Substitutions in a nanobody against an Isosphaeraceae carbonic anhydrase

The target was a carbonic anhydrase from Isosphaeraceae, possibly a single domain of the protein. The site lay on a helix and an adjacent strand near its C-terminus, with some input from nearby loops and the N-terminal region.

Target sequence: MAADRQLDQYLKSVIDPMLKEDGDKVLLLSCIDLRFPNRIIDTMDGLGYRGKYYHLAMAGASHAARHNAEWTATFEQHLDFAVAEGHVKGVIILDHMDCKAYELYENVPPNSEEERLRHIEVASSVAIAVVERHPTLAGYVHAYLMPKELTEEIAHA

The starting binder was a 124-residue nanobody: QVQLVESGGGLVQAGGSLRLSCAASRRISRLANMAWFRQAPGKEREFVAKINIKTDSTTYGDSVKGRFTISRDNAEYLVYLQMDSLKPEDTAVYYCAATPVNWAGYGQDLFSYWGQGTQVTVSS

Computed backbone of the complex, before any changes:
Amino acid sequence: MAADRQLDQYLKSVIDPMLKEDGDKVLLLSCIDLRFPNRIIDTMDGLGYRGKYYHLAMAGASHAARHNAEWTATFEQHLDFAVAEGHVKGVIILDHMDCKAYELYENVPPNSEEERLRHIEVASSVAIAVVERHPTLAGYVHAYLMPKELTEEIAHA
Amino acid sequence: QVQLVESGGGLVQAGGSLRLSCAASRRISRLANMAWFRQAPGKEREFVAKINIKTDSTTYGDSVKGRFTISRDNAEYLVYLQMDSLKPEDTAVYYCAATPVNWAGYGQDLFSYWGQGTQVTVSS
Repeated sequence: MAADRQLDQYLKSVIDPMLKEDGDKVLLLSCIDLRFPNRIIDTMDGLGYRGKYYHLAMAGASHAARHNAEWTATFEQHLDFAVAEGHVKGVIILDHMDCKAYELYENVPPNSEEERLRHIEVASSVAIAVVERHPTLAGYVHAYLMPKELTEEIAHA
Repeated sequence: QVQLVESGGGLVQAGGSLRLSCAASRRISRLANMAWFRQAPGKEREFVAKINIKTDSTTYGDSVKGRFTISRDNAEYLVYLQMDSLKPEDTAVYYCAATPVNWAGYGQDLFSYWGQGTQVTVSS
């Protein structure tokens, strides 16, 4: 299966169950890397989720949410707002391979097995912290690591 | 933040059955997925079965499909692995694993919590 179809199928499979009632939303955490914002928006629109999610983009996505005191506090404040006021029913952590923030701040070689494992470790730690902070989100924290192949397929137009 | 303890391992003849249990120190409803892995001597750890705690959807490794069943109890502290039609090739240490994150896969690196393992030995 092509890597971009895997992302689309994954997103649909995890978002639909979280949008049970009118006004339900999800919180999407992704990286600020310029290669991805248009692709993410196009994917969410194409799947029918226009108006159904809040999008928080931070350097390194999971890295920002967990391993930087100020960025983590900012993520947590946005999460608290999204849960309390935004009708957020779940969180999607969308990390990507070849991440500059991971190279610089998690000290891993880009596109390496070390980078892959670090993304998994940090995103898992984010999910633990999110559920500890908001127990109603248990079972509704999802993560996807965009693989090297997908990051290479996305056009740099 | 959750401790997992396996039990129910032992010696069994080929063609027999065993049921493994995994006891969690906290309600499993706070988790996203629980799984069983196994490791035979000299081999890499192998995925056996996974259950999604929210949906009860299950996934099995190819070598155990049709013979093993993963399930959980209603009290939300136990996950089981029912092993039927056992073969000598099923001999391994079986590990319970858990994660609070819904990942698209079932690689061992995706799981945050691990038990210490229980030995299953299938004699010919």

Every structure and binding outcome here came from computation, not experiment. Numbering runs sequentially along each chain, with no antibody scheme. Each candidate carried one substitution in the binder's CDR3 loop and was compared with the parent sequence, meaning the best design up to that point.

The first candidate was V101T. The binder's Val101 rested against Ser124, Ala127 and Ala143 of the target. Against this target, the substitution was predicted to be strongly unfavorable, and no reliable binding pose emerged. Threonine nearly matches valine in shape, so the likely problem was putting a hydroxyl in a largely nonpolar spot.

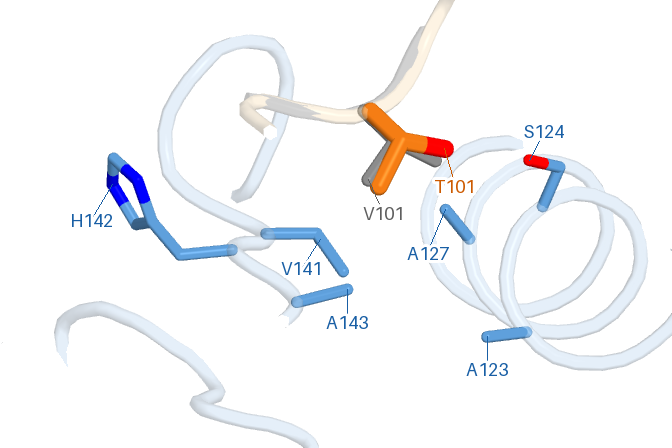
V101T near Ser124, Ala127 and Ala143, with the old side chain gray, the new one orange and target residues blue. In every panel, a dashed line is a polar contact in that particular model; some don't hold up in repeat predictions, and the text doesn't count them.

V101D put a carboxylate in place of the same valine, between the target's helix and strand. With it present, the binder's hold was predicted to loosen sharply. Again the complex could not be modelled with confidence. Burying a charge beside two alanines would probably cost even more than burying a hydroxyl.

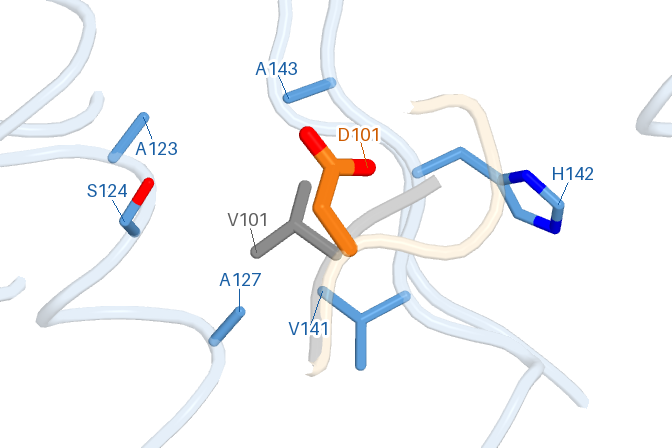
V101D laid onto the earlier design's pose, near the target's Ser124, Ala127 and Ala143.

Next came N102E. The binder's Asn102 paired backbone to backbone with the target's Val141 and Ala143, hydrogen-bonded to the Gly139 backbone and lay against His142, while its own backbone also bonded to Tyr10. The computed verdict was heavily detrimental. Glutamate kept the strand pairing but lost the Gly139 bond, and the binder's Ala104 came off the target's Tyr144. A carboxylate cannot donate a hydrogen bond to a backbone carbonyl as an amide can, which may explain the loss.

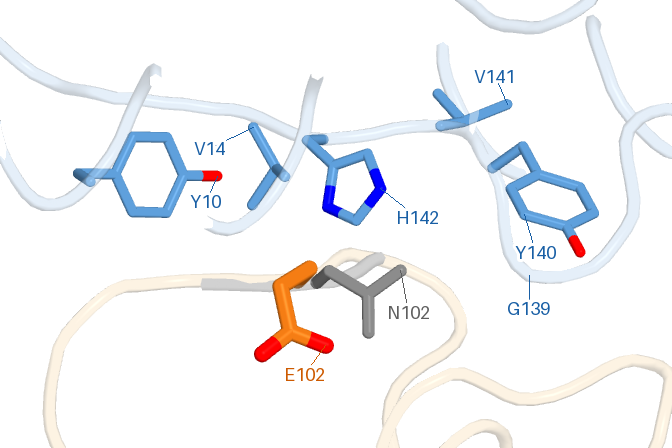
N102E beside the target's Gly139, Val141 and His142.

L110I rearranged the branching of a binder leucine that leaned on the target's Ile120. In the model, it seemed to hurt binding badly. Isoleucine still touched Ile120 and a few contacts appeared elsewhere, but the binder lost Asp109's salt bridge to the target's Arg116 and Asn102's bond to the target's Tyr10. The different shape may have shifted how the loop sat.

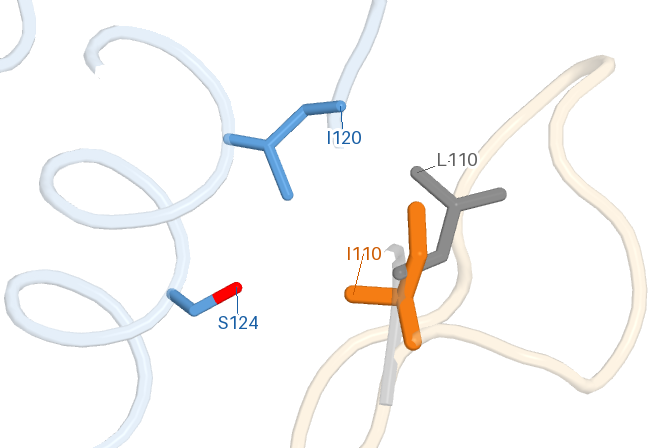
L110I with the target's Ile120 and Ser124.

N102H placed a ring where the asparagine bonded to the target's Gly139 and strand. The prediction was highly unfavorable, with no dependable pose. Histidine can donate hydrogen bonds, but probably not with the geometry this spot required.

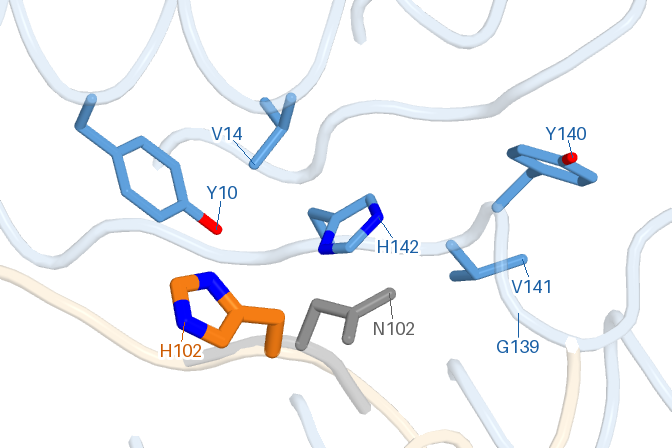
N102H near the target's Gly139, Val141 and His142.

N102G removed that side chain, which also lay against the target's His142. With glycine there, the binder's hold was expected to weaken greatly, and the model settled on no convincing arrangement. Backbone pairing alone was apparently insufficient, and the added flexibility may have made matters worse.

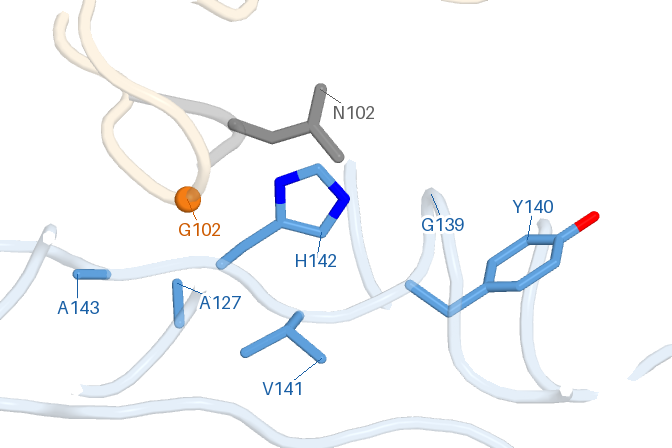
N102G alongside the target's Gly139, Val141, His142 and Ala143.

A104D replaced a binder alanine that touched the target's Tyr10 and Tyr144. The computed verdict was beneficial, and A104D entered the parent sequence. Aspartate kept only the Tyr10 contact, and the binder's Asn102 lost its own bond to that tyrosine, so these contacts did not explain the gain.

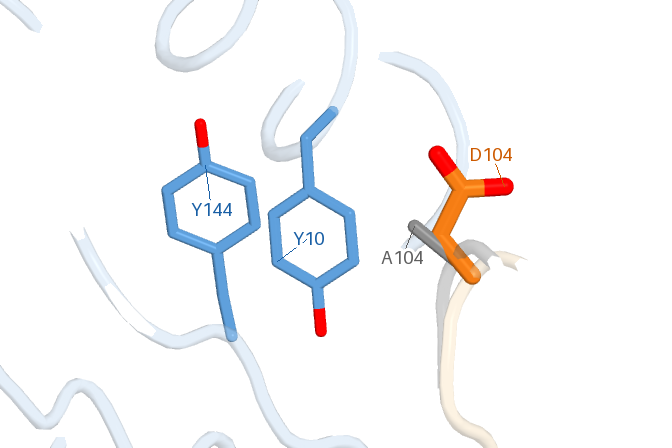
A104D with the target's Tyr10 and Tyr144.

W103F followed. In the new parent sequence, Trp103 lay against the target's Ile120, Ala123, Ala143 and Tyr144 and hydrogen-bonded to Ser124. The substitution appeared to do major harm to predicted binding. Phenylalanine retained just Ile120 and Ala143, and a salt bridge from the binder's Arg30 to the target's Glu132 disappeared. The smaller ring likely underfilled the space, and it had no NH to offer the serine.

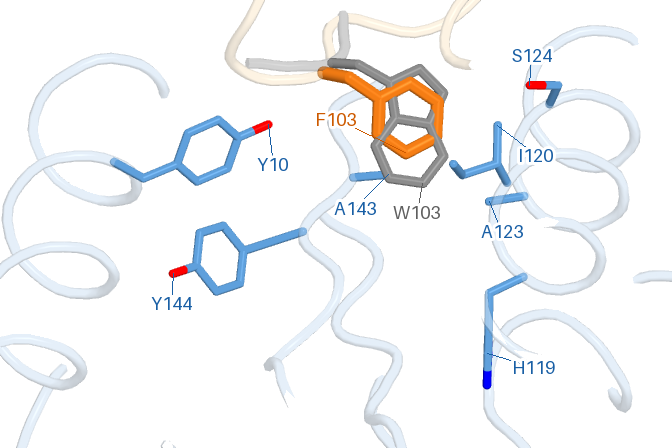
W103F among the target's Ile120, Ala123, Ser124, Ala143 and Tyr144.

D109G removed a binder aspartate that formed a salt bridge with the target's Arg116 and touched Leu117, while sitting close to the like-charged Glu113. It was predicted to be very unfavorable. Glycine only grazed the target's Ile120. Any relief from repulsion was apparently outweighed by losing the salt bridge and packing.

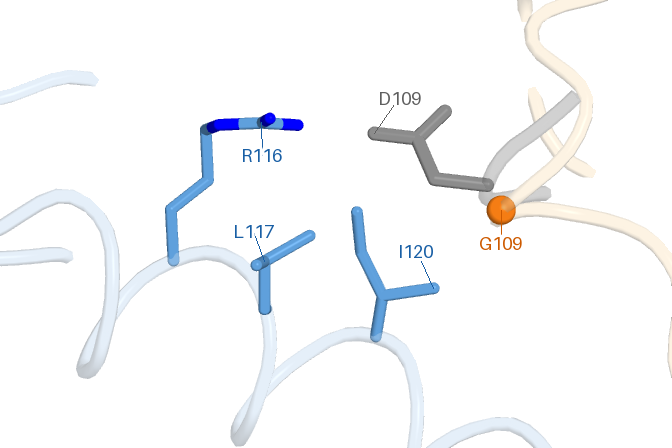
D109G near the target's Arg116, Leu117 and Ile120.

Y113F took the hydroxyl off the binder's Tyr113, which just brushed the target's Ile128. With it present, the predicted hold stayed about the same, and the substitution was not kept. Phenylalanine sat more fully against Ile128, but neither that contact nor the hydroxyl seemed to matter much.

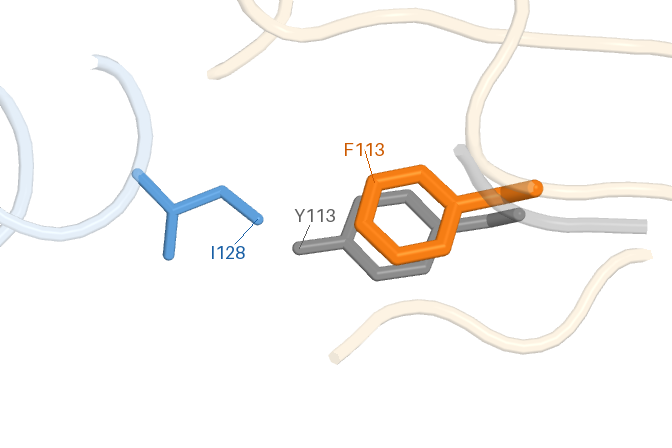
Y113F beside the target's Ile128.

D109E lengthened the acid that met the target's Arg116 and Leu117 near Glu113. It was computed to be beneficial and joined A104D in the parent sequence. Glutamate kept the salt bridge and the Leu117 contact, reached Ile120, and no longer sat close to Glu113. The extra methylene plausibly placed the charge better. The binder's Asp104 also gained a salt bridge with the target's Arg5, which may have contributed.

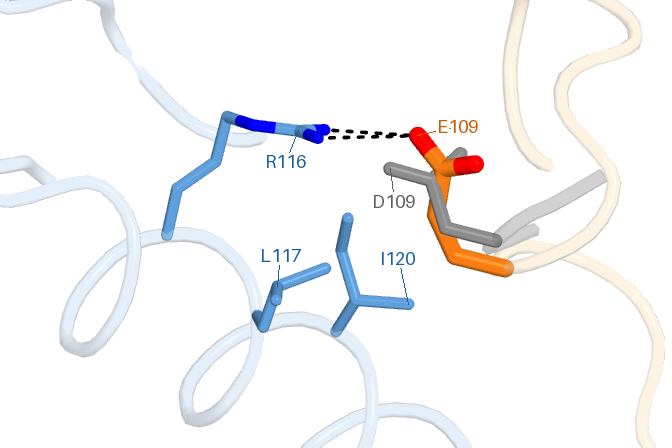
D109E with the target's Arg116, Leu117 and Ile120.

W103F was then tried in this updated parent sequence, where the tryptophan had the same four packing partners and its bond to the target's Ser124. It again seemed to hurt modelled binding severely. Phenylalanine touched only Ser124 and Ala143, the binder's Arg26 and Arg30 both lost salt bridges to the target's Glu132, and the binder's Val101 left the target's His142. The repeat suggested that tryptophan helped seat the whole binder.

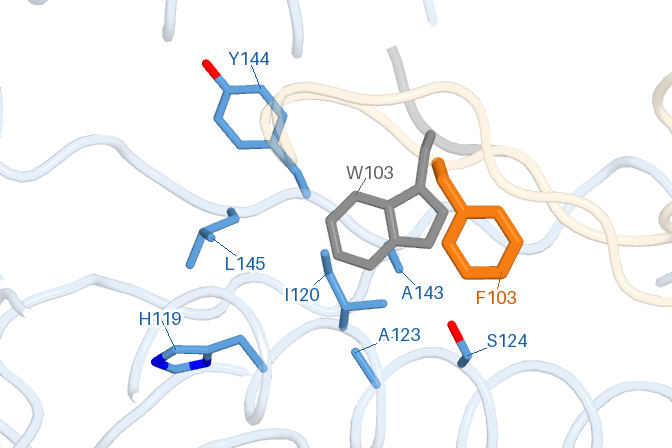
W103F near the target's Ile120, Ser124, Ala143 and Tyr144.

V101P replaced the valine, which now contacted the target's Ser124, Ala127, Val141 and His142. The prediction was strongly unfavorable, and no trustworthy pose was found. Proline is nonpolar, but it restricts the backbone and lacks an amide hydrogen, so it may have distorted the strand pairing next door. Position 101 seemed to need valine's shape as well as its hydrophobicity.

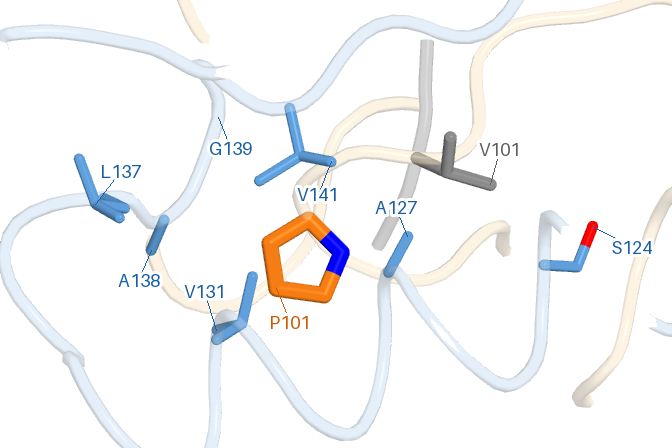
V101P laid onto the earlier design's pose, near the target's Ser124, Ala127 and Val141.

P100Y exchanged a binder proline that rested on the target's Ile128. With tyrosine present, the hold was predicted to tighten, and P100Y was carried forward. The ring kept Ile128 and extended to Val131, about one helical turn along. Covering more of this hydrophobic face was the likely benefit.

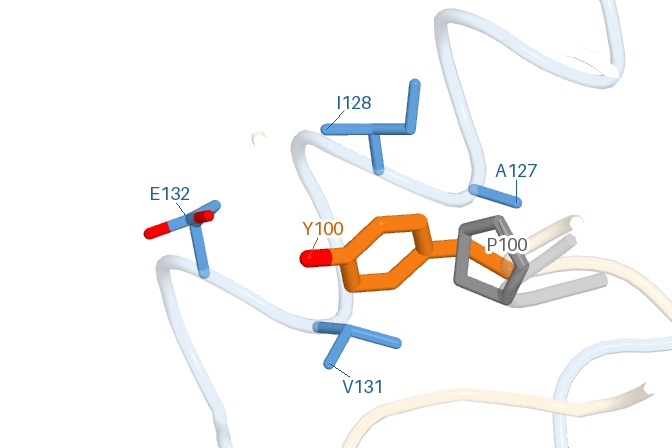
P100Y against the target's Ile128 and Val131.

N102Q lengthened the asparagine, which by now bonded to the backbones of the target's Gly139 and Val141 besides pairing with the strand. The computed verdict was severely detrimental. Glutamine contacted the target's Tyr10, Val14 and His142 instead, and the original hydrogen bonds were gone. The binder's Tyr100 also lost the target's Val131, and its Asp104 lost Arg5. Even with the amide preserved, one more carbon apparently pushed the loop out of position.

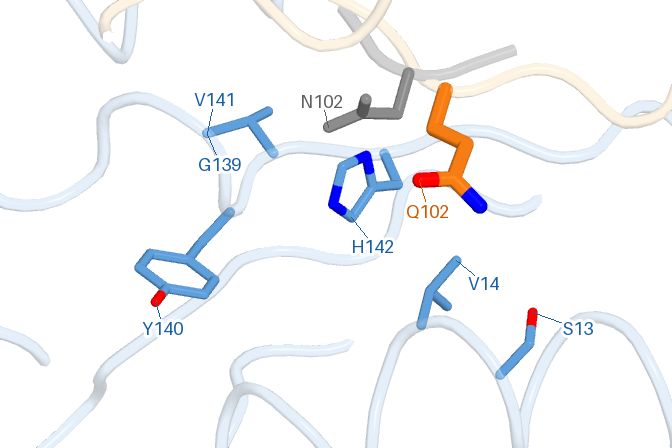
N102Q near the target's Val14, Gly139, Val141 and His142.

L110Y enlarged the leucine lying on the target's Ile120. In the prediction, it seemed to hurt binding a great deal. Tyrosine touched both Ile120 and Ser124, but the binder lost Asn102's side-chain bond to the target's Val141 and Glu109's contact with the target's Leu117. As with isoleucine, changing the shape here seemed to unsettle other parts of the loop.

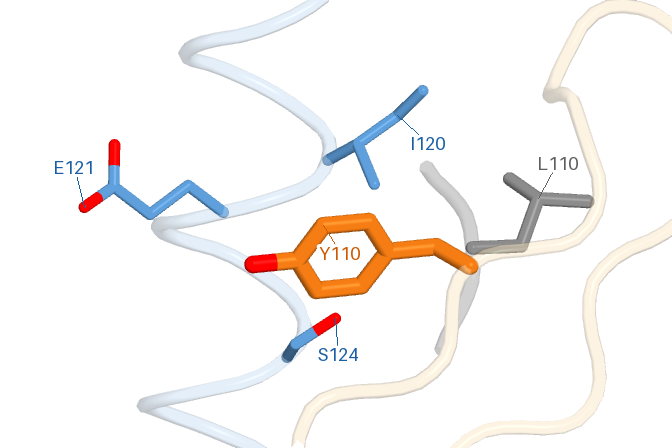
L110Y with the target's Ile120, Glu121 and Ser124.

N102W put the largest side chain in place of the asparagine bonded to the target's Gly139 and Val141. It was predicted to be highly unfavorable and gave no credible pose. The indole probably could neither fit there nor reproduce the small amide's hydrogen bonds.

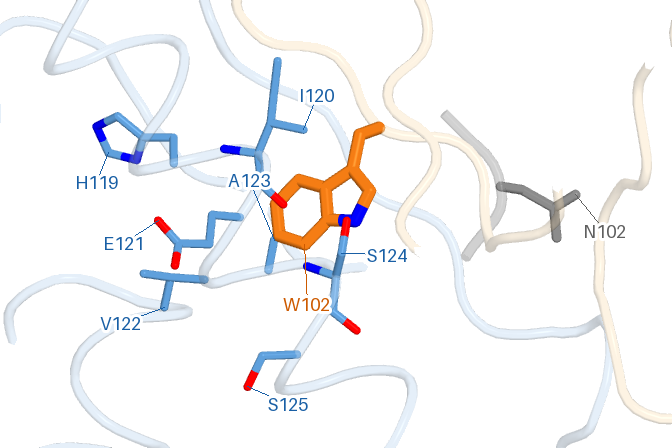
N102W laid onto the earlier design's pose, with the target's Ile120, Ala123 and Ser124.

The best design overall combined A104D, D109E and P100Y. It was predicted to be far better than the starting nanobody, with a confidently modelled interface.

Its sequence: QVQLVESGGGLVQAGGSLRLSCAASRRISRLANMAWFRQAPGKEREFVAKINIKTDSTTYGDSVKGRFTISRDNAEYLVYLQMDSLKPEDTAVYYCAATYVNWDGYGQELFSYWGQGTQVTVSS

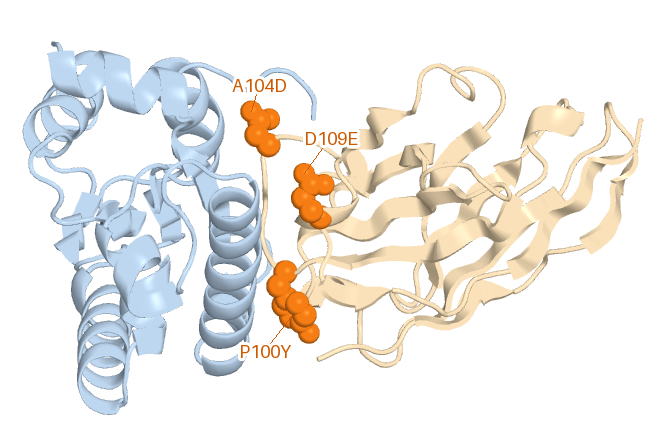
The whole final complex, with the target pale blue, the binder pale orange and side chains that differ from the start as orange spheres.

For this target, the predictions favored a CDR3 that paired with the strand at Val141 and Ala143 while covering the neighboring helix. Its core needed valine at 101 between helix and strand, asparagine at 102 to bond to the target's backbone, and tryptophan at 103 to span Ile120 to Tyr144 and bond to Ser124. Leucine was preferred at 110, against the target's Ile120.

The predicted gains lay around that core: tyrosine at 100 over the target's Ile128 and Val131, aspartate at 104 near its Arg5, and glutamate at 109 for its Arg116. The binder's Arg26 and Arg30 paired with the target's Glu132, though neither was varied, and position 113 accepted tyrosine or phenylalanine. The predictions argued against polar residues or proline at 101, every replacement tried at 102, a smaller ring at 103, loss of the acid at 109, and a beta-branched or aromatic side chain at 110.